The target is an endonuclease associated protein from Haloferacaceae.

Target sequence: MSDPHRQLSVHSLDPAALGTGDDPLDLDAAAPPGTYALVFAVPETTIEVGALGACQFPAGGYVYVGSAFGSGGLRRVLRHRRVARGEHDARHWHVDYLGGHPDVELVEVICVTDRDAECAVASELGPPAIGGFGSSDCSCKAHLTRHRDAETAASTAVSAFRGEN

Starting binder sequence: NFNLTPEELKEFEDFKEDAKDDIEDFLKRYFRRGEKPSKELMVKRLEGIGANVSKKVMKAFIETVRKPLYKEAEKRAQ

Folding the sequences together gives this model.
């Protein structure tokens, strides 16, 4: 049985804990639906983001917000980690080019189960960092936002998921 | 139905492994709003999040995912 507090809680996790015994979501065995955010530490750099071409990334912490209500659920963050570690070579999405870049580090993954929070969190996090990156089909503003550094990005994202403006 | 070449079939299978959950998630959000997105809107969505496959393969993939979900949605509406 799931712990009711775990299902209602915002989980902020070191990517290394995903799918291990330290993973409260049990993603090695479970596929709960929900909403997630990826927190990247990004140096000042230019990245070729597929068809968008060369995109300039000022140094900072970047938050990518996604939803996971497909059949694989929040296990999707395990794929993002494989891309970030160089363990998955496919570049099928804009976020793959960012997360898979050798100078970019995935430093935090934030999840909430069962709640479709993508638009609310994205709206609270602010304006899009890169035009055209992860376009929205539900009138959300942006899926990728830039913050002062990765620590600020992570704490801001957690506050957004919790509704603590 | 899609008449894919061997190269296109490989592209389809590689993309399917990465993309199935994203298009399912997209479709389920529209269904919660009582809507059935067109194939053109689904193509636009996948292109918007950066899909890197030929349009022929993309359309074939979209059909394989949306058919079961449309059937499921119609059952629930009845």
């Amino acid at each position: 049985m799931s712990d009711p507090h775990r299902q209602l809680s915002v989980h902020s996790l070191d990517p290394a804990a995903l799918g291990t015994g330290d993973d409260p979501l049990d993603l090695d065995a479970a596929a709960p639906p929900g909403t997630y955010a990826l927190v990247f530490a990004v140096p000042e750099t230019t990245i070729e983001v597929g068809a968008l071409g060369a995109c300039q990334f000022p140094a900072g912490g970047y938050v990518y917000v996604g939803s996971a209500f497909g059949s694989g659920g929040l296990r999707r963050v395990l794929r993002h980690r494989r891309v970030a570690r160089g363990e998955h070579d496919a570049r099928h999405w804009h976020v793959d080019y960012l997360g898979g870049h050798p100078d970019v580090e995935l430093v935090e993954v934030i999840c909430v189960t069962d709640r479709d929070a993508e638009c609310a969190v994205a709206s609270e996090l602010g304006p899009p960092a890169i035009g055209g990156f992860g376009s929205s089909d539900c009138s959300c503003k942006a899926h990728l936002t830039r913050h002062r550094d990765a620590e600020t990005a992570a704490s801001t994202a957690v506050s957004a998921f919790r509704g603590e403006n | 139905n899609f008449n894919l070449t061997p190269e296109e079939l490989k592209e389809f299978e590689d993309f399917k492994e990465d993309a199935k959950d994203d298009i399912e998630d997209f479709l389920k959000r529209y269904f919660r709003r009582g809507e059935k997105p067109s194939k053109e809107l689904m193509v636009k969505r996948l292109e918007g999040i950066g899909a890197n496959v030929s349009k022929k393969v993309m359309k074939a993939f979209i059909e394989t995912v949306r058919k079961p979900l449309y059937k499921e949605a119609e059952k629930r509406a009845q």

All structures and binding outcomes described here were predicted by computer, and none was measured.

The first candidate carried Arg45→Asn in the binder's second helix, and its predicted binding remained comparable to that of the starting design. The arginine had only grazed the target's Ser135, Ser136 and His143. The shorter, neutral asparagine settled against target Asp137, while binder Phe15 and Leu46 lost touch with target Trp93. Gains and losses may have cancelled. The starting design remained the reference, the best design so far and the one on which the next candidate was built.

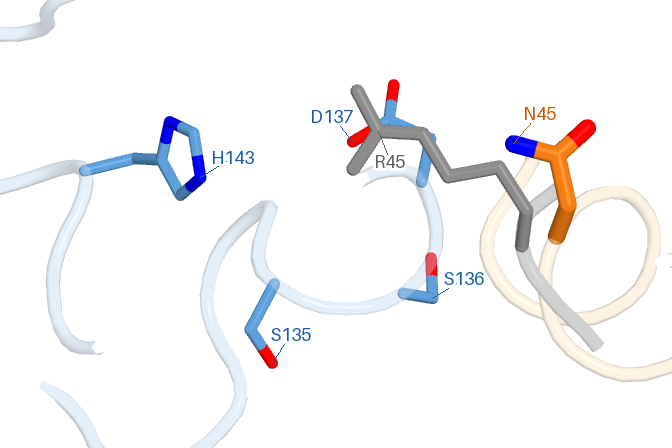
Arg45→Asn, with the old side chain in gray, the new one in orange, and target Ser135, Ser136, Asp137 and His143 in blue. The close-ups each come from a single predicted structure, whose polar contacts are dashed; some don't hold up in repeat predictions, and the text doesn't count them.

For Glu24→Asp, in the first helix, modelled binding showed no clear direction, and the reference stayed. The glutamate had hydrogen-bonded to both the backbone and the side chain of Ser71, in a target loop. Aspartate, one carbon shorter, kept the backbone bond and rested against target Gly70, suggesting that either acid could serve here.

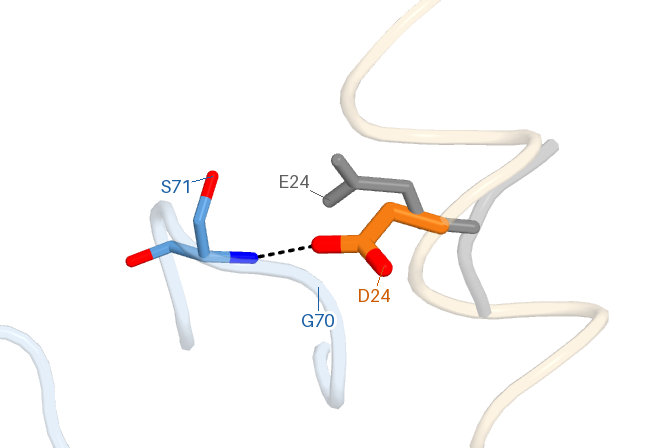
Glu24→Asp beside target Gly70 and Ser71.

After Ala19→Gly, also in the first helix, computed binding moved sharply upward. The alanine had leaned on target Trp93, which glycine hardly reached. Binder Asp18 now lay against that ring, the backbone of Asp14 bonded to target His92, and Asp21 took over from Asp22 in a salt bridge with target Arg76. Glycine usually costs a helix some stability, but removing the methyl group may have let this one sit better against the target. This candidate became the reference.

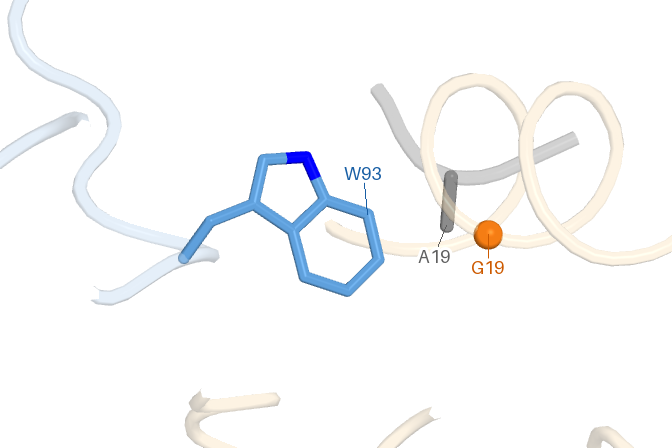
Ala19→Gly beside target Trp93.

Asn52→Glu, in the loop after the second helix, was a predicted regression from the reference and was set aside. The asparagine residue had hydrogen-bonded to the backbone of target Arg91 and His92, as well as to Tyr97. Glutamate held on to Tyr97 alone. A longer side chain that lacks the amide's hydrogen-bond donor probably fitted this meeting of two loops less well.

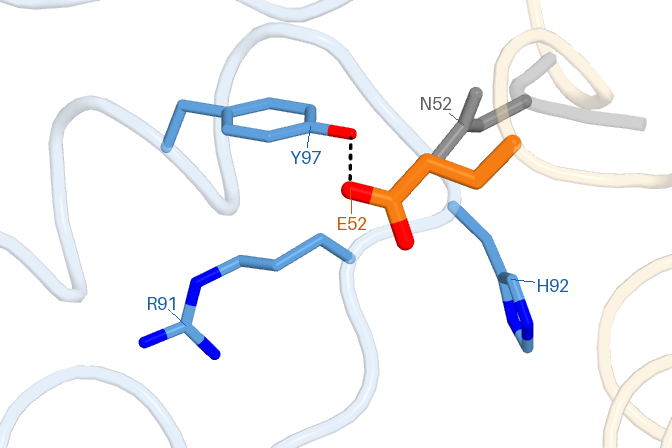
Asn52→Glu with target Arg91, His92 and Tyr97.

With Lys44→Ser in the second helix, expected binding remained comparable. The lysine had no lasting contact with the target, and serine merely brushed target Ser136. Length and charge seemed to matter little at so peripheral a position, and the reference kept its lysine.

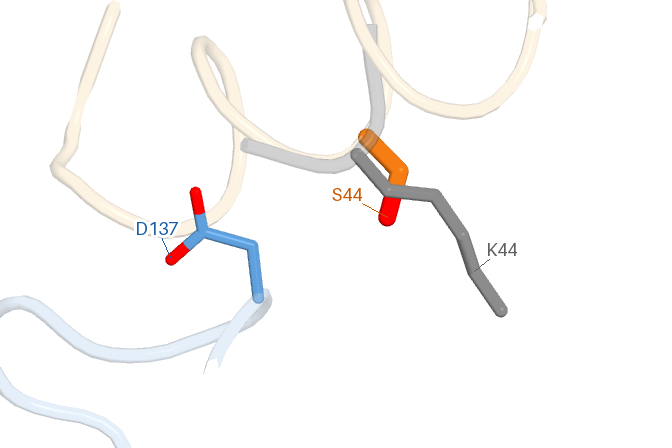
Lys44→Ser shown with target Asp137.

For Asp21→Glu in the first helix, the predicted direction of binding was downward. The aspartate had held target Arg76 through a salt bridge and a hydrogen bond from its own backbone. Glutamate turned instead to the target's Gly70, Ser71 and Gly72. The charge was unchanged, so the extra length probably placed it less usefully. Aspartate was retained.

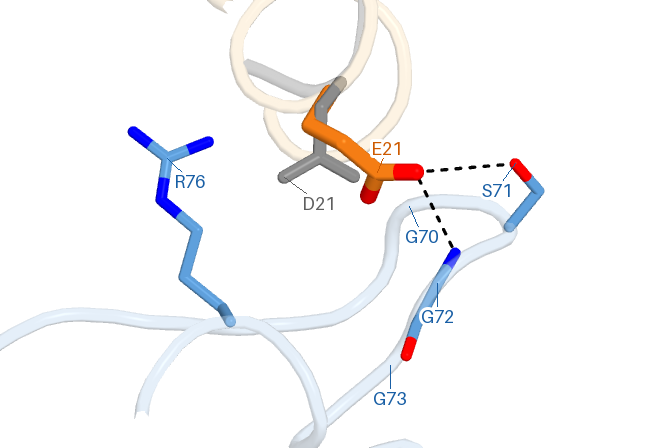
Asp21→Glu with target Gly70, Ser71, Gly72 and Arg76.

After Asp25→Ile, one turn further along the helix, modelled binding moved far below the reference, and the candidate was dropped. The aspartate had hydrogen-bonded to target Ser67 and to the backbone of Ala68 and Phe69, while pairing with the charge of target Arg76. The candidate could not be placed reliably on the target, so its contacts were unknown, but a hydrocarbon side chain can supply none of those polar interactions.

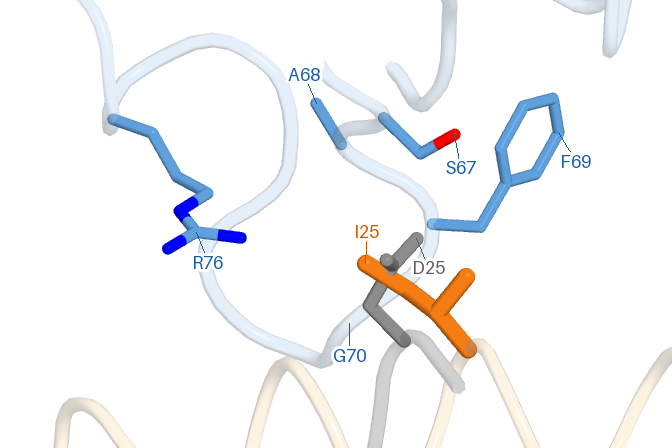
The site of Asp25→Ile, with target Ser67, Ala68, Phe69 and Arg76.

The next candidate combined Asp18→Gln and Asp22→Gln in the first helix with Gly50→Ser in the loop after the second. It was a large predicted regression and was not kept. Gln18 still hydrogen-bonded to target Arg79, but lacked the aspartate's salt bridge to it and the bond to target His92. Position 22 stayed against target Trp93, and position 50 remained at the fringe of the same target loop. Removing negative charge near target arginines was a plausible cost, as was losing a flexible glycine, but no substitution was tested alone.

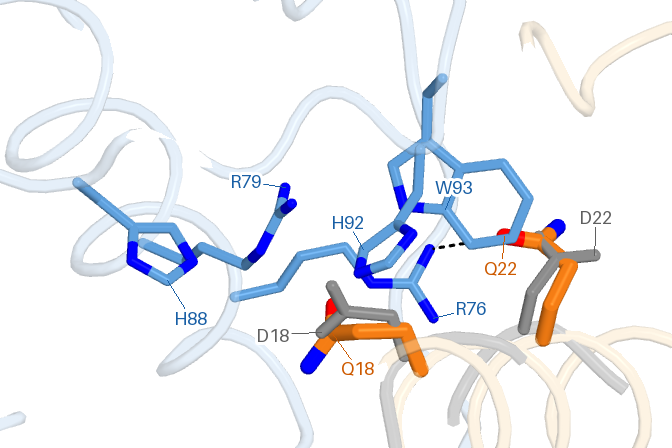
Asp18→Gln and Asp22→Gln with target Arg76, Arg79, His88, His92 and Trp93.

Computed binding after Asp25→Ser deteriorated greatly, leaving the reference unchanged. Serine preserved the contact with target Phe69 and the hydrogen bond to its backbone, but gave up target Ser67, Ala68 and Arg76. Being small and polar was apparently not enough, since a short, neutral hydroxyl cannot span as many partners as a carboxylate.

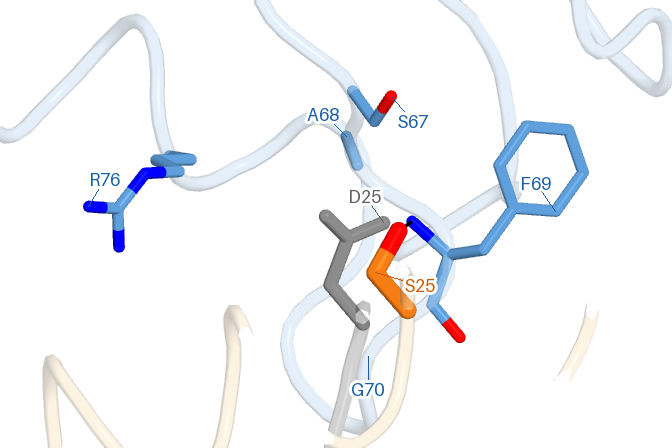
Asp25→Ser with target Ser67, Ala68, Phe69 and Arg76.

Gly48→Tyr, late in the second helix, shifted predicted binding in neither direction. The glycine had made a backbone-to-backbone hydrogen bond with target Ser135. Tyrosine instead lay against target Trp93, His94 and Gly134 and bonded to the His94 backbone. Meanwhile, binder Asp14 and Phe15 lost their respective contacts with target His92 and Trp93. The ring seemed to trade one set of interactions for another, and it was not carried forward.

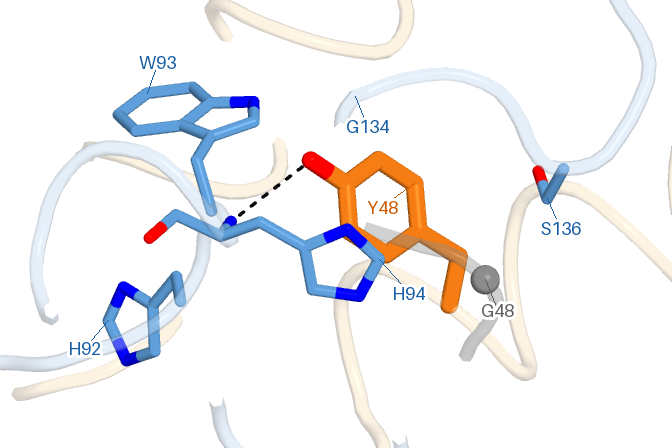
Gly48→Tyr, with the old binder laid onto the new pose, near target Trp93, His94 and Gly134.

With Asp25→Trp, expected binding moved steeply downward from the reference. The indole ring touched target Ser67, Phe69 and Asp116, but reproduced neither the aspartate's hydrogen bonds nor its salt bridge, and neighbouring binder Glu24 no longer nestled against target Gly70 and Ser71. Together with the isoleucine and serine results, this suggested that the site depended on a compact carboxylate's polar bonds, which added surface could not replace. Asp25 stayed.

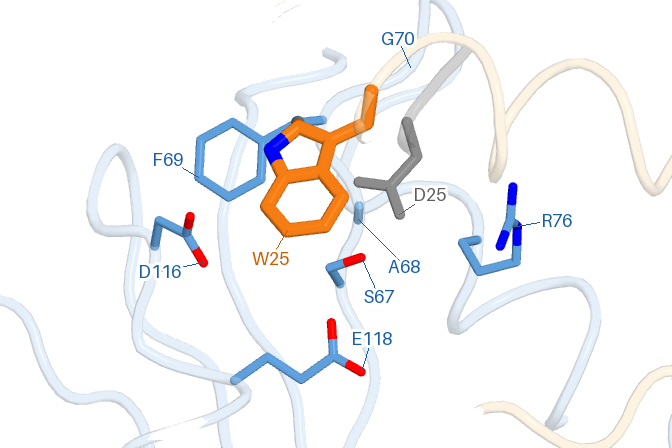
Asp25→Trp with target Ser67, Ala68, Phe69, Arg76 and Asp116.

Glu24→Arg was a regression in modelled binding and was discarded. In the reference, the glutamate lay against target Gly70 and Ser71 and hydrogen-bonded to the latter, whereas arginine only skimmed them. Since aspartate had been tolerated earlier, this target loop appeared to prefer an acidic hydrogen-bond acceptor to a long, positively charged donor.

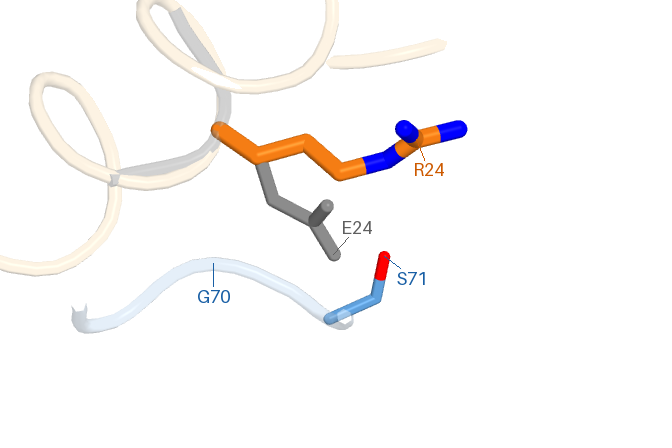
Glu24→Arg beside target Gly70 and Ser71.

After Ala51→Val in the binder's loop, predicted binding deteriorated severely. The alanine had fitted against target Trp93, but valine, although larger, made only glancing contact with it and with His92. Contacts also shifted along the first helix, where Asp21 lost its backbone bond to target Arg76. The branched side chain may have been too bulky for the space and displaced the binder, and the reference kept alanine.

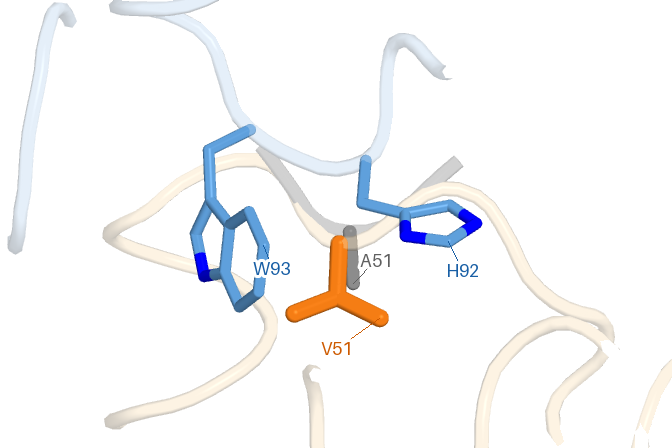
Ala51→Val beside target His92 and Trp93.

For Ile49→Leu, at the end of the second helix, the computed direction was downward, and isoleucine stayed. Leucine kept both the contact with target Trp93 and the backbone bond with His94, and it also reached target Ser135. Elsewhere, binder Asp25 lost touch with target Ala68, while Asp22 gained a salt bridge to target Arg76. These mixed changes did not clearly explain the decline.

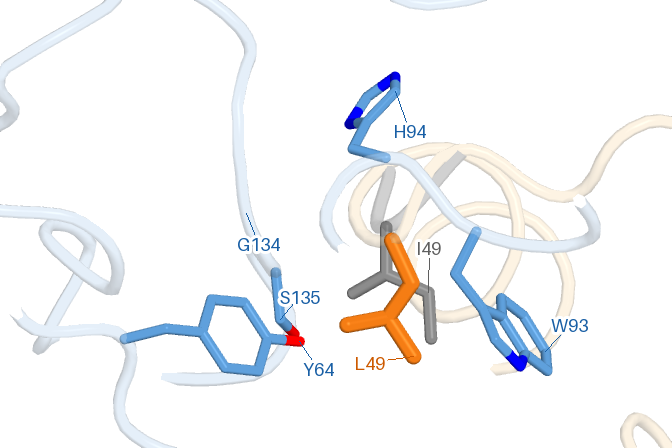
Ile49→Leu with target Trp93, His94, Gly134 and Ser135.

When Glu24→Gln, Arg45→Ile and Ala51→Ser were made together, predicted binding moved far downward, and none was retained. In the reference, Glu24 had bonded to target Ser71, Arg45 had scarcely met the target, and Ala51 had rested on target Trp93. No dependable arrangement of the new complex emerged. Positions 24 and 51 had each been sensitive to other substitutions, but the loss could not be assigned to any one change.

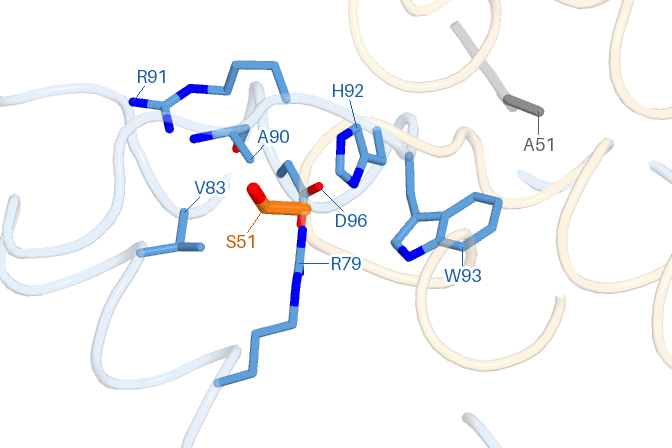
Ala51→Ser, with the variant laid onto the earlier design's pose, near target Arg91, His92 and Trp93.

Lys28→Val, in the first helix, was a predicted improvement and became the new reference. Both residues lay against target Phe69, and a compact hydrophobic side chain may have suited that aromatic ring better than a flexible, charged one. More distant changes could also have helped: the backbone of binder Lys44 bonded to target Ser136, and the binder's own Arg76, in its third helix, reached target Ser71.

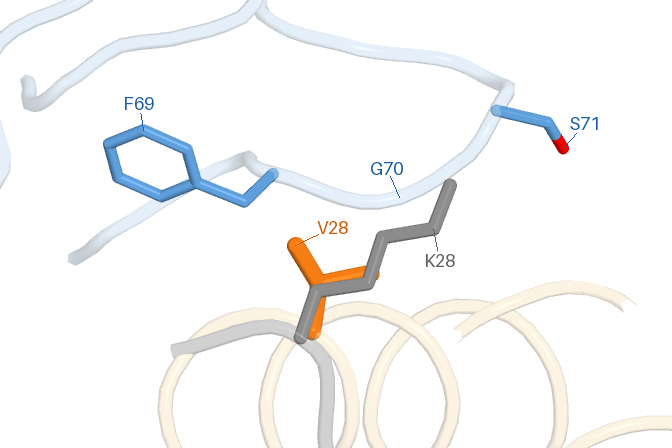
Lys28→Val with target Phe69, Gly70 and Ser71.

With Phe26→Tyr and Tyr30→Ser in the first helix and Leu41→Gln in the second, modelled binding improved, and all three entered the reference. Tyr26 sat against target Asp137, which Phe26 and Tyr30 had only brushed. Ser30 made no persistent target contact, nor did either residue at position 41. Binder Ala51 gained a backbone bond with target His92, while Asp25 lost its salt bridge to target Arg76, hinting that this bridge was dispensable. Tyr26 was the only substituted residue in steady contact, but its contribution was not isolated.

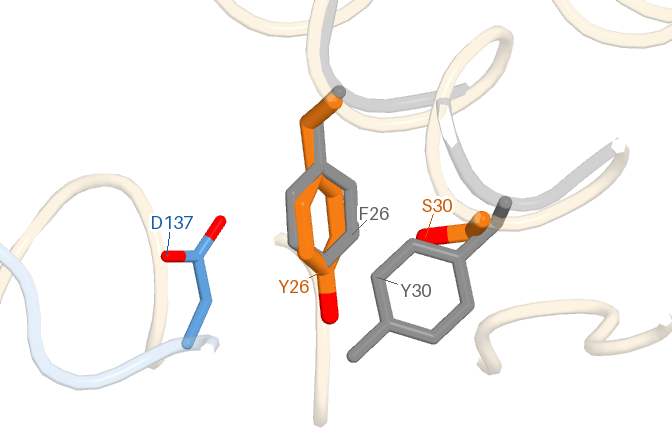
Tyr30→Ser and Phe26→Tyr with target Asp137.

For Asp21→Gly, Tyr26→Asn and Arg29→Leu, all in the first helix, expected binding went down, and the reference stood. Gly21 kept the backbone bond to target Arg76 but could not form the salt bridge, and Asn26 fell away from target Asp137. Leu29 still touched target Phe69 and Asp116, yet lacked the arginine's hydrogen bond to Ser67 and its salt bridges to Glu118 and Asp137. Binder Asp25 also lost its bonds to target Ser67 and Ala68. The loss of polar pairings probably mattered, though the effects of the substitutions could not be separated.

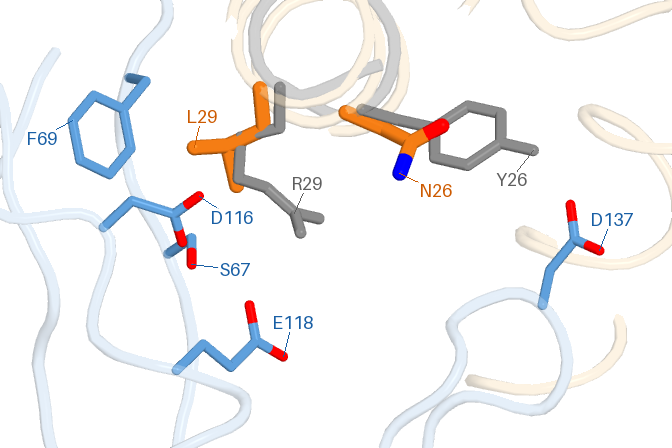
Arg29→Leu and Tyr26→Asn with target Ser67, Phe69, Asp116, Glu118 and Asp137.

The best design overall carried Ala19→Gly, Phe26→Tyr, Lys28→Val, Tyr30→Ser and Leu41→Gln. It was predicted to bind far better than the starting design, and its interface was modelled with confidence.

Final binder sequence: NFNLTPEELKEFEDFKEDGKDDIEDYLVRSFRRGEKPSKEQMVKRLEGIGANVSKKVMKAFIETVRKPLYKEAEKRAQ

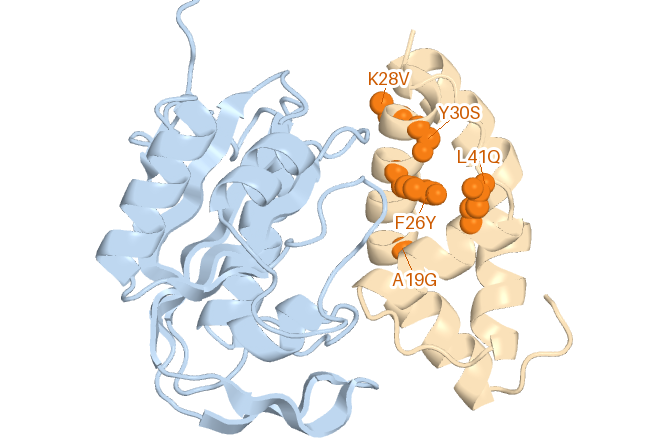
The whole final complex, with the target in pale blue, the binder in pale orange and the side chains that differ from the start as orange spheres.

The predictions favored a binder whose first helix presented well-placed acids: Asp18 to target Arg79 and His92, Asp21 to target Arg76, glutamate or aspartate at position 24 to target Ser71, and Asp25 to the target's Ser67, Ala68 and Phe69. Further along, the best design used a compact hydrophobic Val28 against target Phe69, Tyr26 against target Asp137, and a positive Arg29 paired with target Glu118 and Asp137. Support for positions 18, 26 and 29 came only from contacts and combined substitutions.

Around target Trp93, the predictions favored a close fit, with glycine at binder position 19, a small alanine at 51, and hydrophobic Phe15, Leu46 and Ile49. The backbones of Ile49 and Ala51 bonded to target His94 and His92, respectively, and Asn52 bonded to target Tyr97. The single substitutions tried at positions 44, 45 and 48 made little difference. By these predictions, the changes to avoid were above all replacing Asp25 or putting a branched side chain at position 51, followed by lengthening Asp21, reversing the charge at 24, exchanging Ile49 for leucine and placing glutamate at 52.